Substitutions in a minibinder against an HNH nuclease domain-containing protein

The target was a bacterial HNH nuclease domain-containing protein.

Target sequence: MANAIFTASESSAYDDLIEVRYHFPRTYLRQAEAAVGDWIIYYEPRRTTGRNSATGRQAYFAIAQVTNITQDPERADHYYAHLQNFLEFDQGVSFREGAEYRESGLRKEDGSANKGAFGRSVRLIPADEFAIIVQIGISVAVEPWELADRVAEPVPEYVIHPLVEQVGLRKFRDLAFRRHVRNAYANTCAVTGLRLINGGGRPEVQAAHIRSVEADGPDTVRNGIALTGTAHWLFDRGLLSFADDYTILLSPHGVPDGLDKLILPEKRLRVPLNPDLRPHATYLAWHREHRFKH

Starting binder, 88 residues: MSAEEVRENRERALAELKEAYRAGDEERKREVKRRYMTPETRARLRRYSRRLPRQLSPEEREAYIQLLILRALIRSFRRRFEERRRRR

Modelled complex:
């Protein structure tokens, strides 16, 4: 058994067929047969037409398990890979990170793009590269029930993978942190309550560290808050901070008149409903002590 | 626990979650989730996540990926179940 990449010609939230079967030509039969009984990753290539053409993802977006292959009764040179346990990633995983491709087979020995490989709709992938893509796509968030027994977990885990060591550990950790924080806060600023989404689905909120990276603040959701750019700027400069009960604290030094018009009326952070995703008091206390302008 | 045992637990967990959601039994939903993500399983997942996939043996890596998938399927089950009901 082996792992494979299946290229989806169209991404649609309403197309149940991609969740239960994948149609492909005889050219790829050997590769698809090798994946029977194992997992595949769906890849969305660049889109050149349609309503969403400007947002072409070039990203891995889901996994599914191949159960069996049947011949298409209406097209003799075509087949269906039947799928089960379809699982969409929380966020797409880009085909590259900086200069590095997640599939080694997409790059020639000289480092240039292997354009022929990009054109193959079904590709075998090494098990370790498969593991890295899946790890990024579905391990960004720690489940609430995994944290329920812990009184104070200072360093919730995120997953490190070999590509991050080659490209930059900080870059990988930063991407995972941003995704996790934005998801936990439903793309909504915790200070203002604003949920600003561009037409392409990209949220405006930023993932702010509470304990700064320079002070060894971890890349965990409990050291993160989703903030608009303005609120993030104020927070980093100590013009606002937060109490252990999530009350918003305004500095007496340099806070402009009218700032209270931007803040939620209750003057309290809008935190995740799940208490295990909320800012931890340890990090809030650090910010009050080391950043907040008393 | 072997990679095959993890796969078998995943299939049982999904079947039990599906039945609990059809019945609307919130206590059973919570119990199924707790039963298949035991403290030992959580500790094992945490131990694997500290290492790079290339540092894991082939069997360890397979078990790790199956545990990640199990966790993700359990986490997303309510949303996926409700969305499919709406489409039908």
């Amino acid at each position: 058994m082996a792992n494979a990449i299946f290229t989806a010609s169209e991404s649609s939230a309403y197309d149940d067929l991609i969740e239960v079967r994948y149609h492909f030509p005889r050219t790829y039969l050997r590769q698809a047969e090798a994946a029977v009984g194992d997992w595949i990753i769906y890849y969305e290539p660049r889109r050149t037409t349609g309503r969403n053409s400007a947002t072409g993802r070039q990203a891995y977006f889901a996994i599914a398990q191949v159960t069996n292959i049947t011949q298409d009764p209406e097209r003799a040179d075509h087949y269906y890979a039947h799928l089960q346990n379809f699982l969409e990633f929380d966020q797409g995983v880009s085909f590259r990170e900086g200069a590095e491709y997640r599939e080694s087979g997409l790059r020639k020995e000289d480092g240039s793009a292997n354009k022929g490989a990009f054109g193959r709709s079904v590709r075998l992938i090494p098990a370790d590269e498969f593991a890295i893509i899946v790890q990024i796509g579905i391990s960004v968030a720690v489940e609430p029930w995994e944290l329920a027994d812990r009184v104070a977990e200072p360093v919730p885990e995120y997953v490190i993978h070999p590509l991050v060591e080659q490209v930059g550990l900080r870059k990988f950790r930063d991407l995972a942190f941003r995704r996790h924080v934005r998801n936990a806060y439903a793309n909504t600023c915790a200070v203002t309550g604003l949920r600003l989404i561009n037409g392409g689905g990209r949220p405006e909120v930023q993932a702010a560290h509470i304990r700064s990276v320079e002070a060894d603040g971890p890349d965990t959701v409990r050291n993160g808050i989703a903030l608009t750019g303005t609120a993030h700027w104020l927070f980093d400069r100590g013009l606002l901070s937060f109490a252990d009960d999530y009350t918003i604290l305004l500095s007496p030094h340099g806070v402009p008149d009218g700032l209270d018009k931007l803040i939620l009326p209750e003057k309290r952070l809008r935190v995740p409903l799940n208490p295990d995703l909320r800012p931890h008091a340890t990090y809030l206390a650090w910010h009050r002590e080391h950043r907040f302008k008393h | 626990m072997s990679a095959e045992e993890v796969r078998e637990n995943r299939e049982r967990a999904l079947a039990e979650l599906k039945e609990a959601y059809r019945a609307g039994d919130e206590e059973r939903k919570r119990e199924v989730k707790r039963r298949y993500m035991t403290p030992e399983t959580r500790a094992r997942l945490r131990r694997y996540s500290r290492r790079l996939p290339r540092q894991l043996s082939p069997e360890e890596r397979e078990a790790y990926i199956q545990l990640l998938i199990l966790r993700a399927l359990i986490r997303s089950f309510r949303r996926r179940f409700e969305e499919r009901r709406r489409r039908r």

All structures and binding changes described here were computed, and none was checked by measurement.

The first variant changed Leu73 to Glu in the binder's fourth helix. In silico, its affinity was on par with that of the incumbent, the best design so far. Leucine had only grazed the target's Asn85, Phe86 and Leu87, and glutamate grazed Leu87 alone. Leucine was probably contributing little, and the starting design stayed.

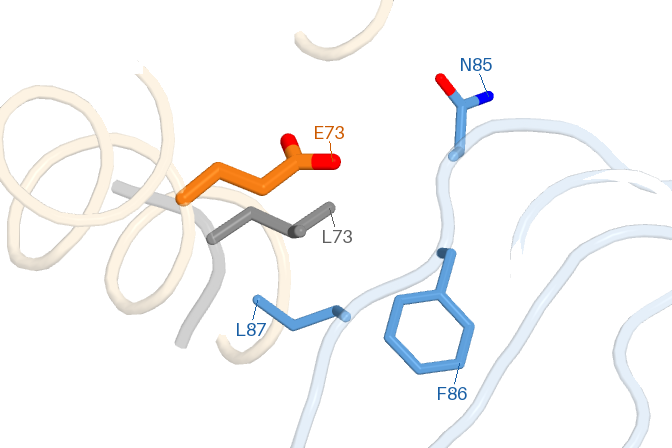
Leu73 to Glu near target Asn85, Phe86 and Leu87, with the old side chain gray, the new one orange and target residues blue. Only one of the repeated predictions is pictured each time, with dashes for its possible hydrogen bonds; the text follows the consensus of the predictions, so the two can differ.

Engineered into the same helix, Leu68 to Tyr was predicted to loosen binding greatly. Leucine had rested against the target's Gln135 and Ile138. The variant could not be placed reliably, so its contacts are unknown, but a large, rigid ring may not fit the space leucine filled.

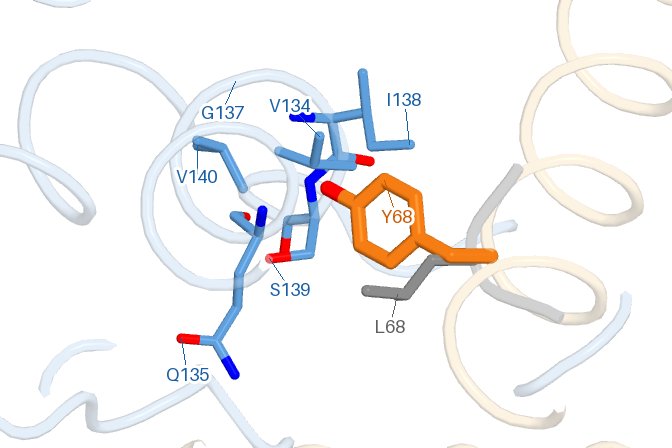
Leu68 to Tyr, overlaid on the earlier pose, near target Val134, Gln135 and Ile138.

With Arg61 to Met and Leu73 to Arg in place, the binder was predicted to fall far short of the incumbent. Arg61, also in the fourth helix, had lain against the target's Asp128 and Ala131. Methionine removed a positive charge beside that aspartate, but with two substitutions and no dependable model of the complex, neither could be singled out.

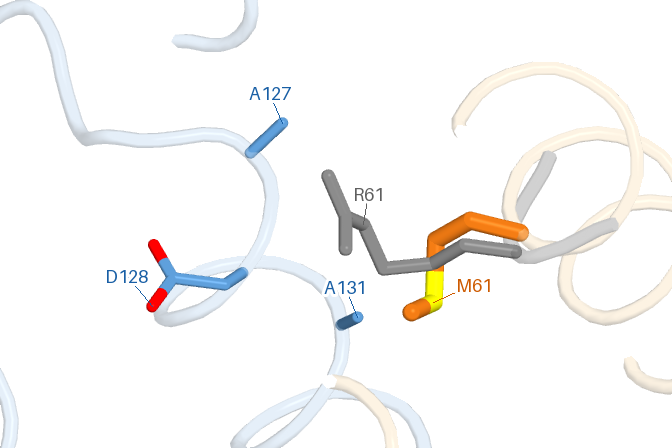
Arg61 to Met, overlaid on the earlier pose, near target Ala127, Asp128 and Ala131.

For Arg75 to His, in the fourth helix, computed affinity declined. Arginine had formed a salt bridge with the target's Asp90. Histidine instead touched Ala141 and hydrogen-bonded to Glu143, while the binder shifted and exchanged salt bridges elsewhere. Shorter and mostly uncharged, histidine probably suited this acidic surface less well.

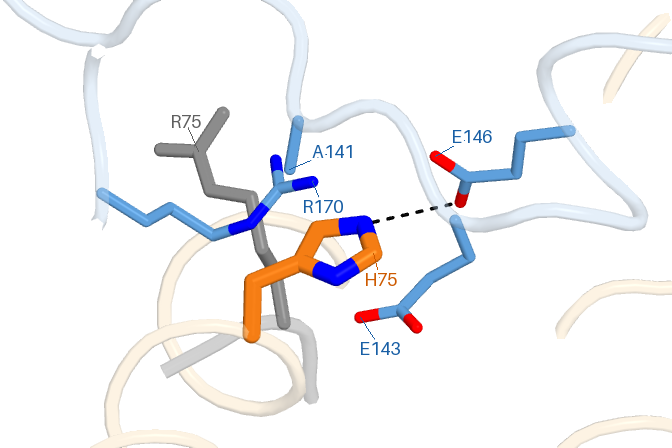
Arg75 to His near target Ala141, Glu143 and Glu146, with the old binder overlaid on the new pose.

Introduced together, Tyr64 to Arg and Arg75 to Leu weakened predicted binding sharply. Tyr64, in the fourth helix, had both leaned on and hydrogen-bonded to the target's Gln135, and leucine could not replace Arg75's salt bridge. Either change might have mattered, and no reliable pose emerged to separate them. The starting design remained the incumbent.

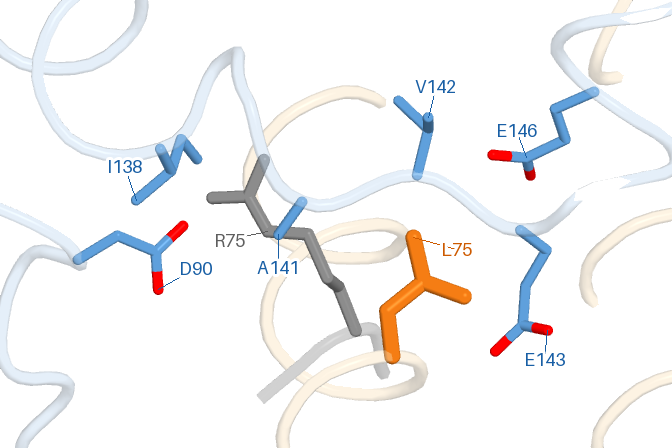
Arg75 to Leu near target Asp90, Glu143 and Glu146.

With Glu8 to Arg, Leu52 to Ser and Gln66 to His, the binder was predicted to outperform the incumbent by a wide margin. These sat in the first helix, a loop and the fourth helix, respectively. Leu52 had brushed the target's Glu165 and Gln66 its Trp39, but none of the new residues held a steady contact. The binder shifted, bringing its Leu14 against target Asn85 and its Arg54 against Ile132, while its Arg84 and Arg87 lost salt bridges to Glu19 and Asp16. The contacts did not reveal which substitution helped. All three were carried forward.

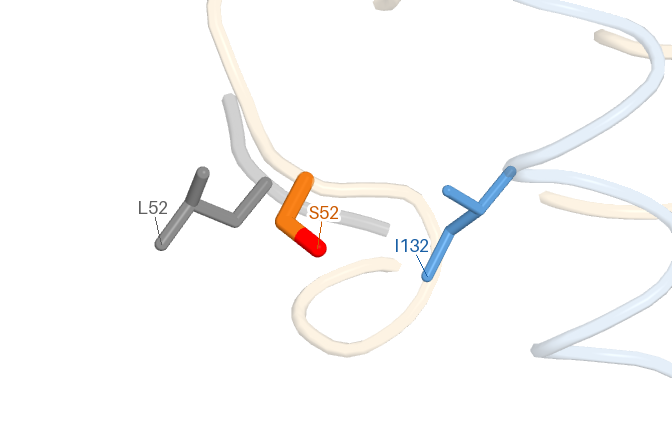
Leu52 to Ser near target Ile132, with the old binder overlaid on the new pose.

The next variant combined Leu14 to Phe, Glu40 to Leu and Arg61 to Gln, and its modelled affinity fell far below the new incumbent's. Phe14, in the first helix, still met target Asn85, although binder Lys18 lost its hydrogen bond there. Position 40, in the third helix, had no steady contact either way. Gln61 kept target Asp128 but lost Ala131. Replacing Arg61 had again accompanied a large loss, which was suggestive but not conclusive.

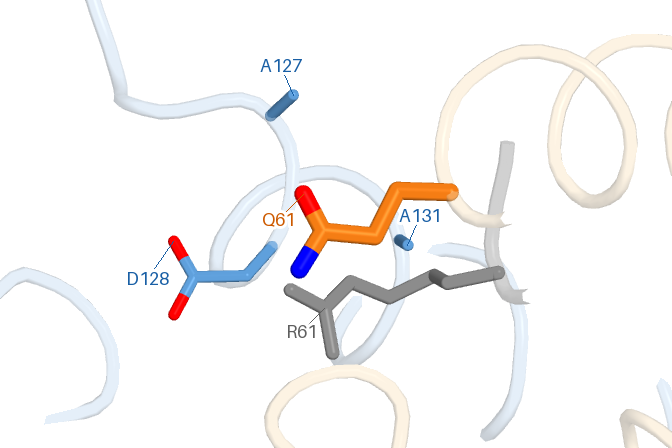
Arg61 to Gln near target Ala127, Asp128 and Ala131.

Built into the incumbent, Tyr64 to Ala and Arg75 to Val were predicted to loosen binding severely. Alanine lost tyrosine's hold on target Gln135, and valine traded the Asp90 salt bridge for simple contact with Glu143. Both small side chains lacked the reach and polar groups of the originals, a plausible cause of the loss.

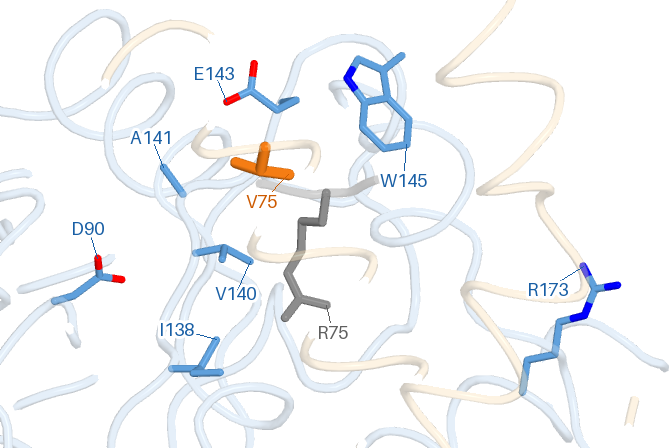
Arg75 to Val near target Asp90, Ala141 and Glu143.

Carrying Lys33 to Arg and Tyr64 to Phe, the binder underperformed the incumbent in the prediction. Arg33, in the second helix, reached target Trp145, where lysine had made no steady contact. Phe64 stayed against Gln135 but lacked the hydroxyl needed to hydrogen-bond to it. That bond may matter, although the accompanying substitution and a shifted pose left room for doubt.

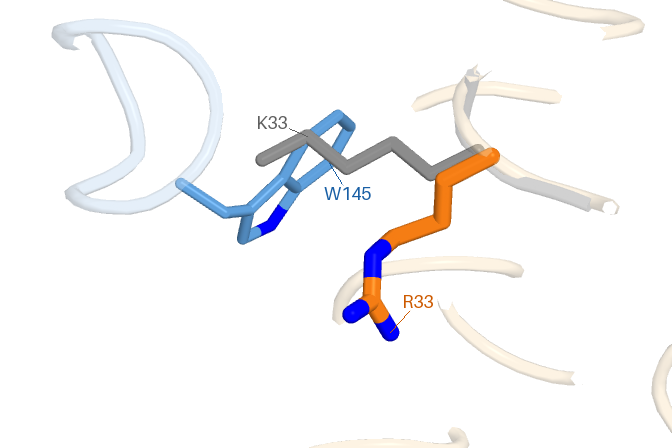
Lys33 to Arg near target Trp145, with the old binder overlaid on the new pose.

With Ile65 to Arg, Leu68 to Pro and Arg86 to Leu, all in the fourth helix, computed affinity dropped steeply. Ile65 had nestled against target Ala131 and Val134, and Leu68 against Gln135 and Ile138, whereas Arg86 had no steady partner. No trustworthy pose was found. A charge on a nonpolar patch and a helix-breaking proline were both plausible causes.

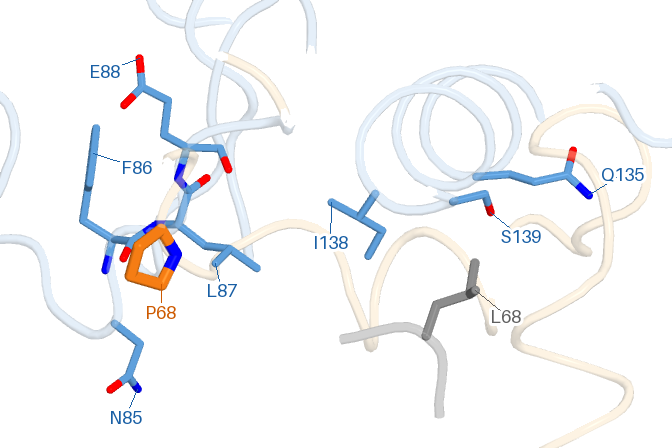
Leu68 to Pro, overlaid on the earlier pose, near target Gln135, Ile138 and Ser139.

On its own, Pro53 to Tyr greatly weakened predicted binding. This loop proline had fitted against the target's Ala131, Ile132 and Gln135. Tyrosine gave up those contacts for a hydrogen bond to Asp128, and neighboring binder Arg54 lost both its salt bridge to Asp128 and its contact with Ile132. Proline's compact ring probably supplied a close fit while holding the loop in shape.

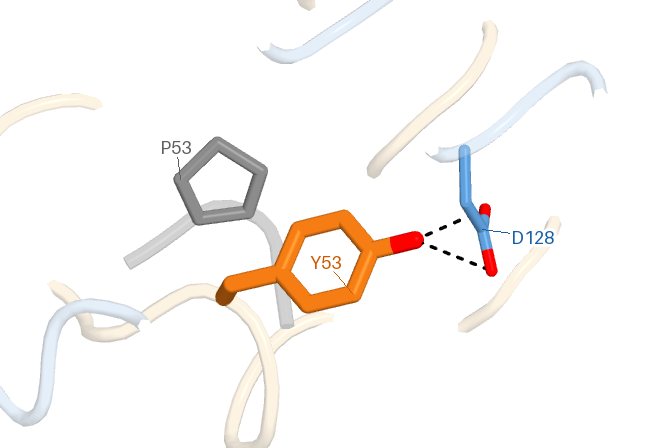
Pro53 to Tyr near target Asp128, with the old binder overlaid on the new pose.

With Leu73 to Met in place, the binder was predicted to outperform the incumbent. Leucine had only skimmed target Leu87, whereas methionine settled against both Asn85 and Leu87, although binder Leu14 lost contact with Asn85. A long, flexible, nonpolar side chain apparently filled space that neither leucine nor glutamate had used well. This variant became the incumbent.

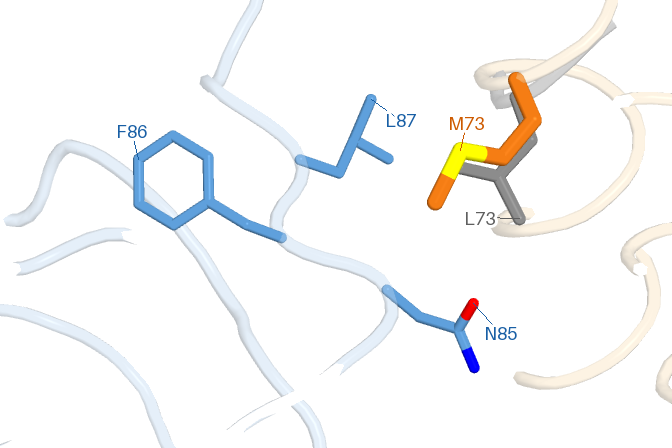
Leu73 to Met near target Asn85, Phe86 and Leu87, with the old binder overlaid on the new pose.

In silico, pairing Arg71 to Ala with Arg84 to Leu in the fourth helix left affinity about level with the incumbent's. Ala71 gave up a salt bridge to target Glu146 and merely brushed Ala141, while position 84 had no steady contact before or after. In the shifted pose, the backbone of binder residues 49 to 51 hydrogen-bonded to target Asn274, perhaps compensating. Neither substitution was kept.

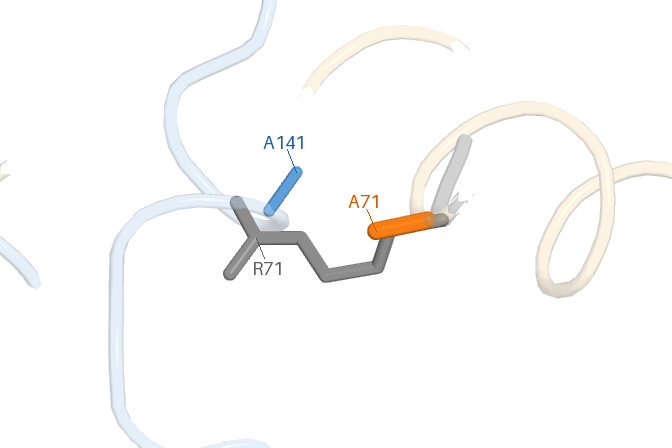
Arg71 to Ala near target Ala141, with the old binder overlaid on the new pose.

Engineered into the incumbent, Arg10 to Phe and Ser76 to Lys tightened predicted binding. Phe10, in the first helix, lay against target Trp39 as arginine had, now offering an aromatic partner. In the fourth helix, Ser76 had scarcely reached target Leu87, whereas the longer lysine hydrogen-bonded to the backbone of Phe86. Binder His66 also gained a hydrogen bond to Trp39. Either substitution could have helped, and both were carried forward.

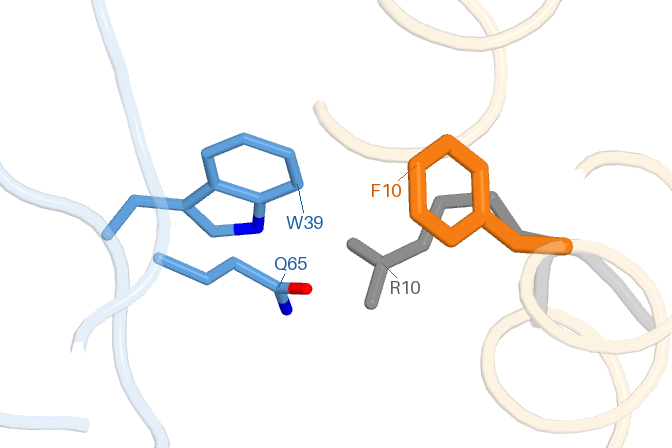
Arg10 to Phe near target Trp39 and Gln65.

With Leu14 to Phe and Lys76 to Glu, the binder was predicted to underperform the incumbent. Glu76 touched target Leu87 but lost the Phe86 bond, presumably because a carboxylate cannot donate a hydrogen bond to a backbone carbonyl. Phe14 kept its contact with target Asn85, yet binder Lys18 again lost its bond there, so both substitutions remained suspect. Neither was kept.

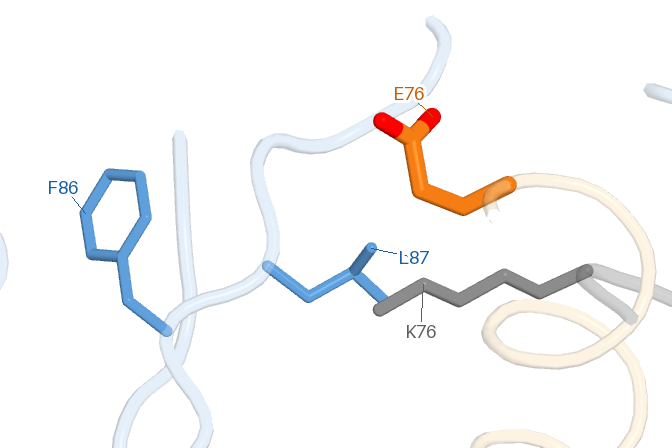
Lys76 to Glu near target Phe86 and Leu87.

The best design therefore carried Glu8 to Arg, Arg10 to Phe, Leu52 to Ser, Gln66 to His, Leu73 to Met and Ser76 to Lys. Its interface was modelled with confidence, and its predicted binding was far better than the starting design's.

Final sequence: MSAEEVRRNFERALAELKEAYRAGDEERKREVKRRYMTPETRARLRRYSRRSPRQLSPEEREAYIHLLILRAMIRKFRRRFEERRRRR

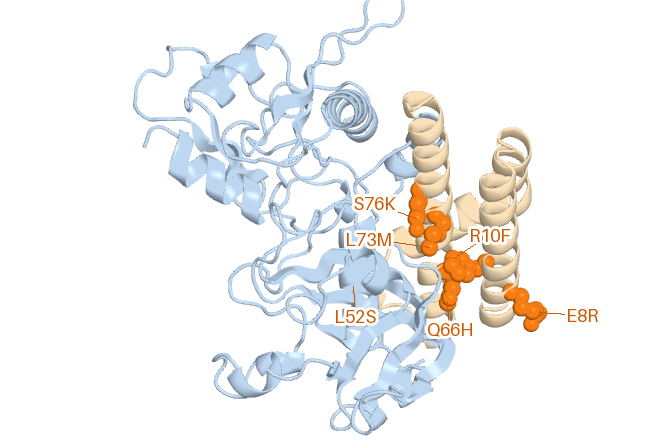
The final complex, with the target pale blue, the binder pale orange and side chains that differ from the start as orange spheres.

The predictions favored a close fit along the target helix running from Ala127 to Ile138. The binder supplied this through compact Pro53 and aliphatic Ile65 and Leu68, with Tyr64 hydrogen-bonding to Gln135 and with Arg54 and Arg61 beside Asp128. The target's Asn85 to Leu87 loop favored flexible, nonpolar methionine at binder position 73 and probably a long hydrogen-bond donor at 76. Target Trp39 was met by binder Phe10, His66 and Ile69. The acidic stretch from target Glu143 to Glu153 paired with binder arginines 42, 46, 71, 75 and 78, of which Arg75 had the clearest support and Arg71 seemed replaceable.

The clearest things to avoid, according to single substitutions, were bulky tyrosine at binder position 53 or 68 and histidine at 75. With less certainty, because they were tried only in combinations, the predictions also argued against replacing Arg61 or Tyr64, enlarging Leu14, or placing a charge at 65, proline at 68 or an acid at 76.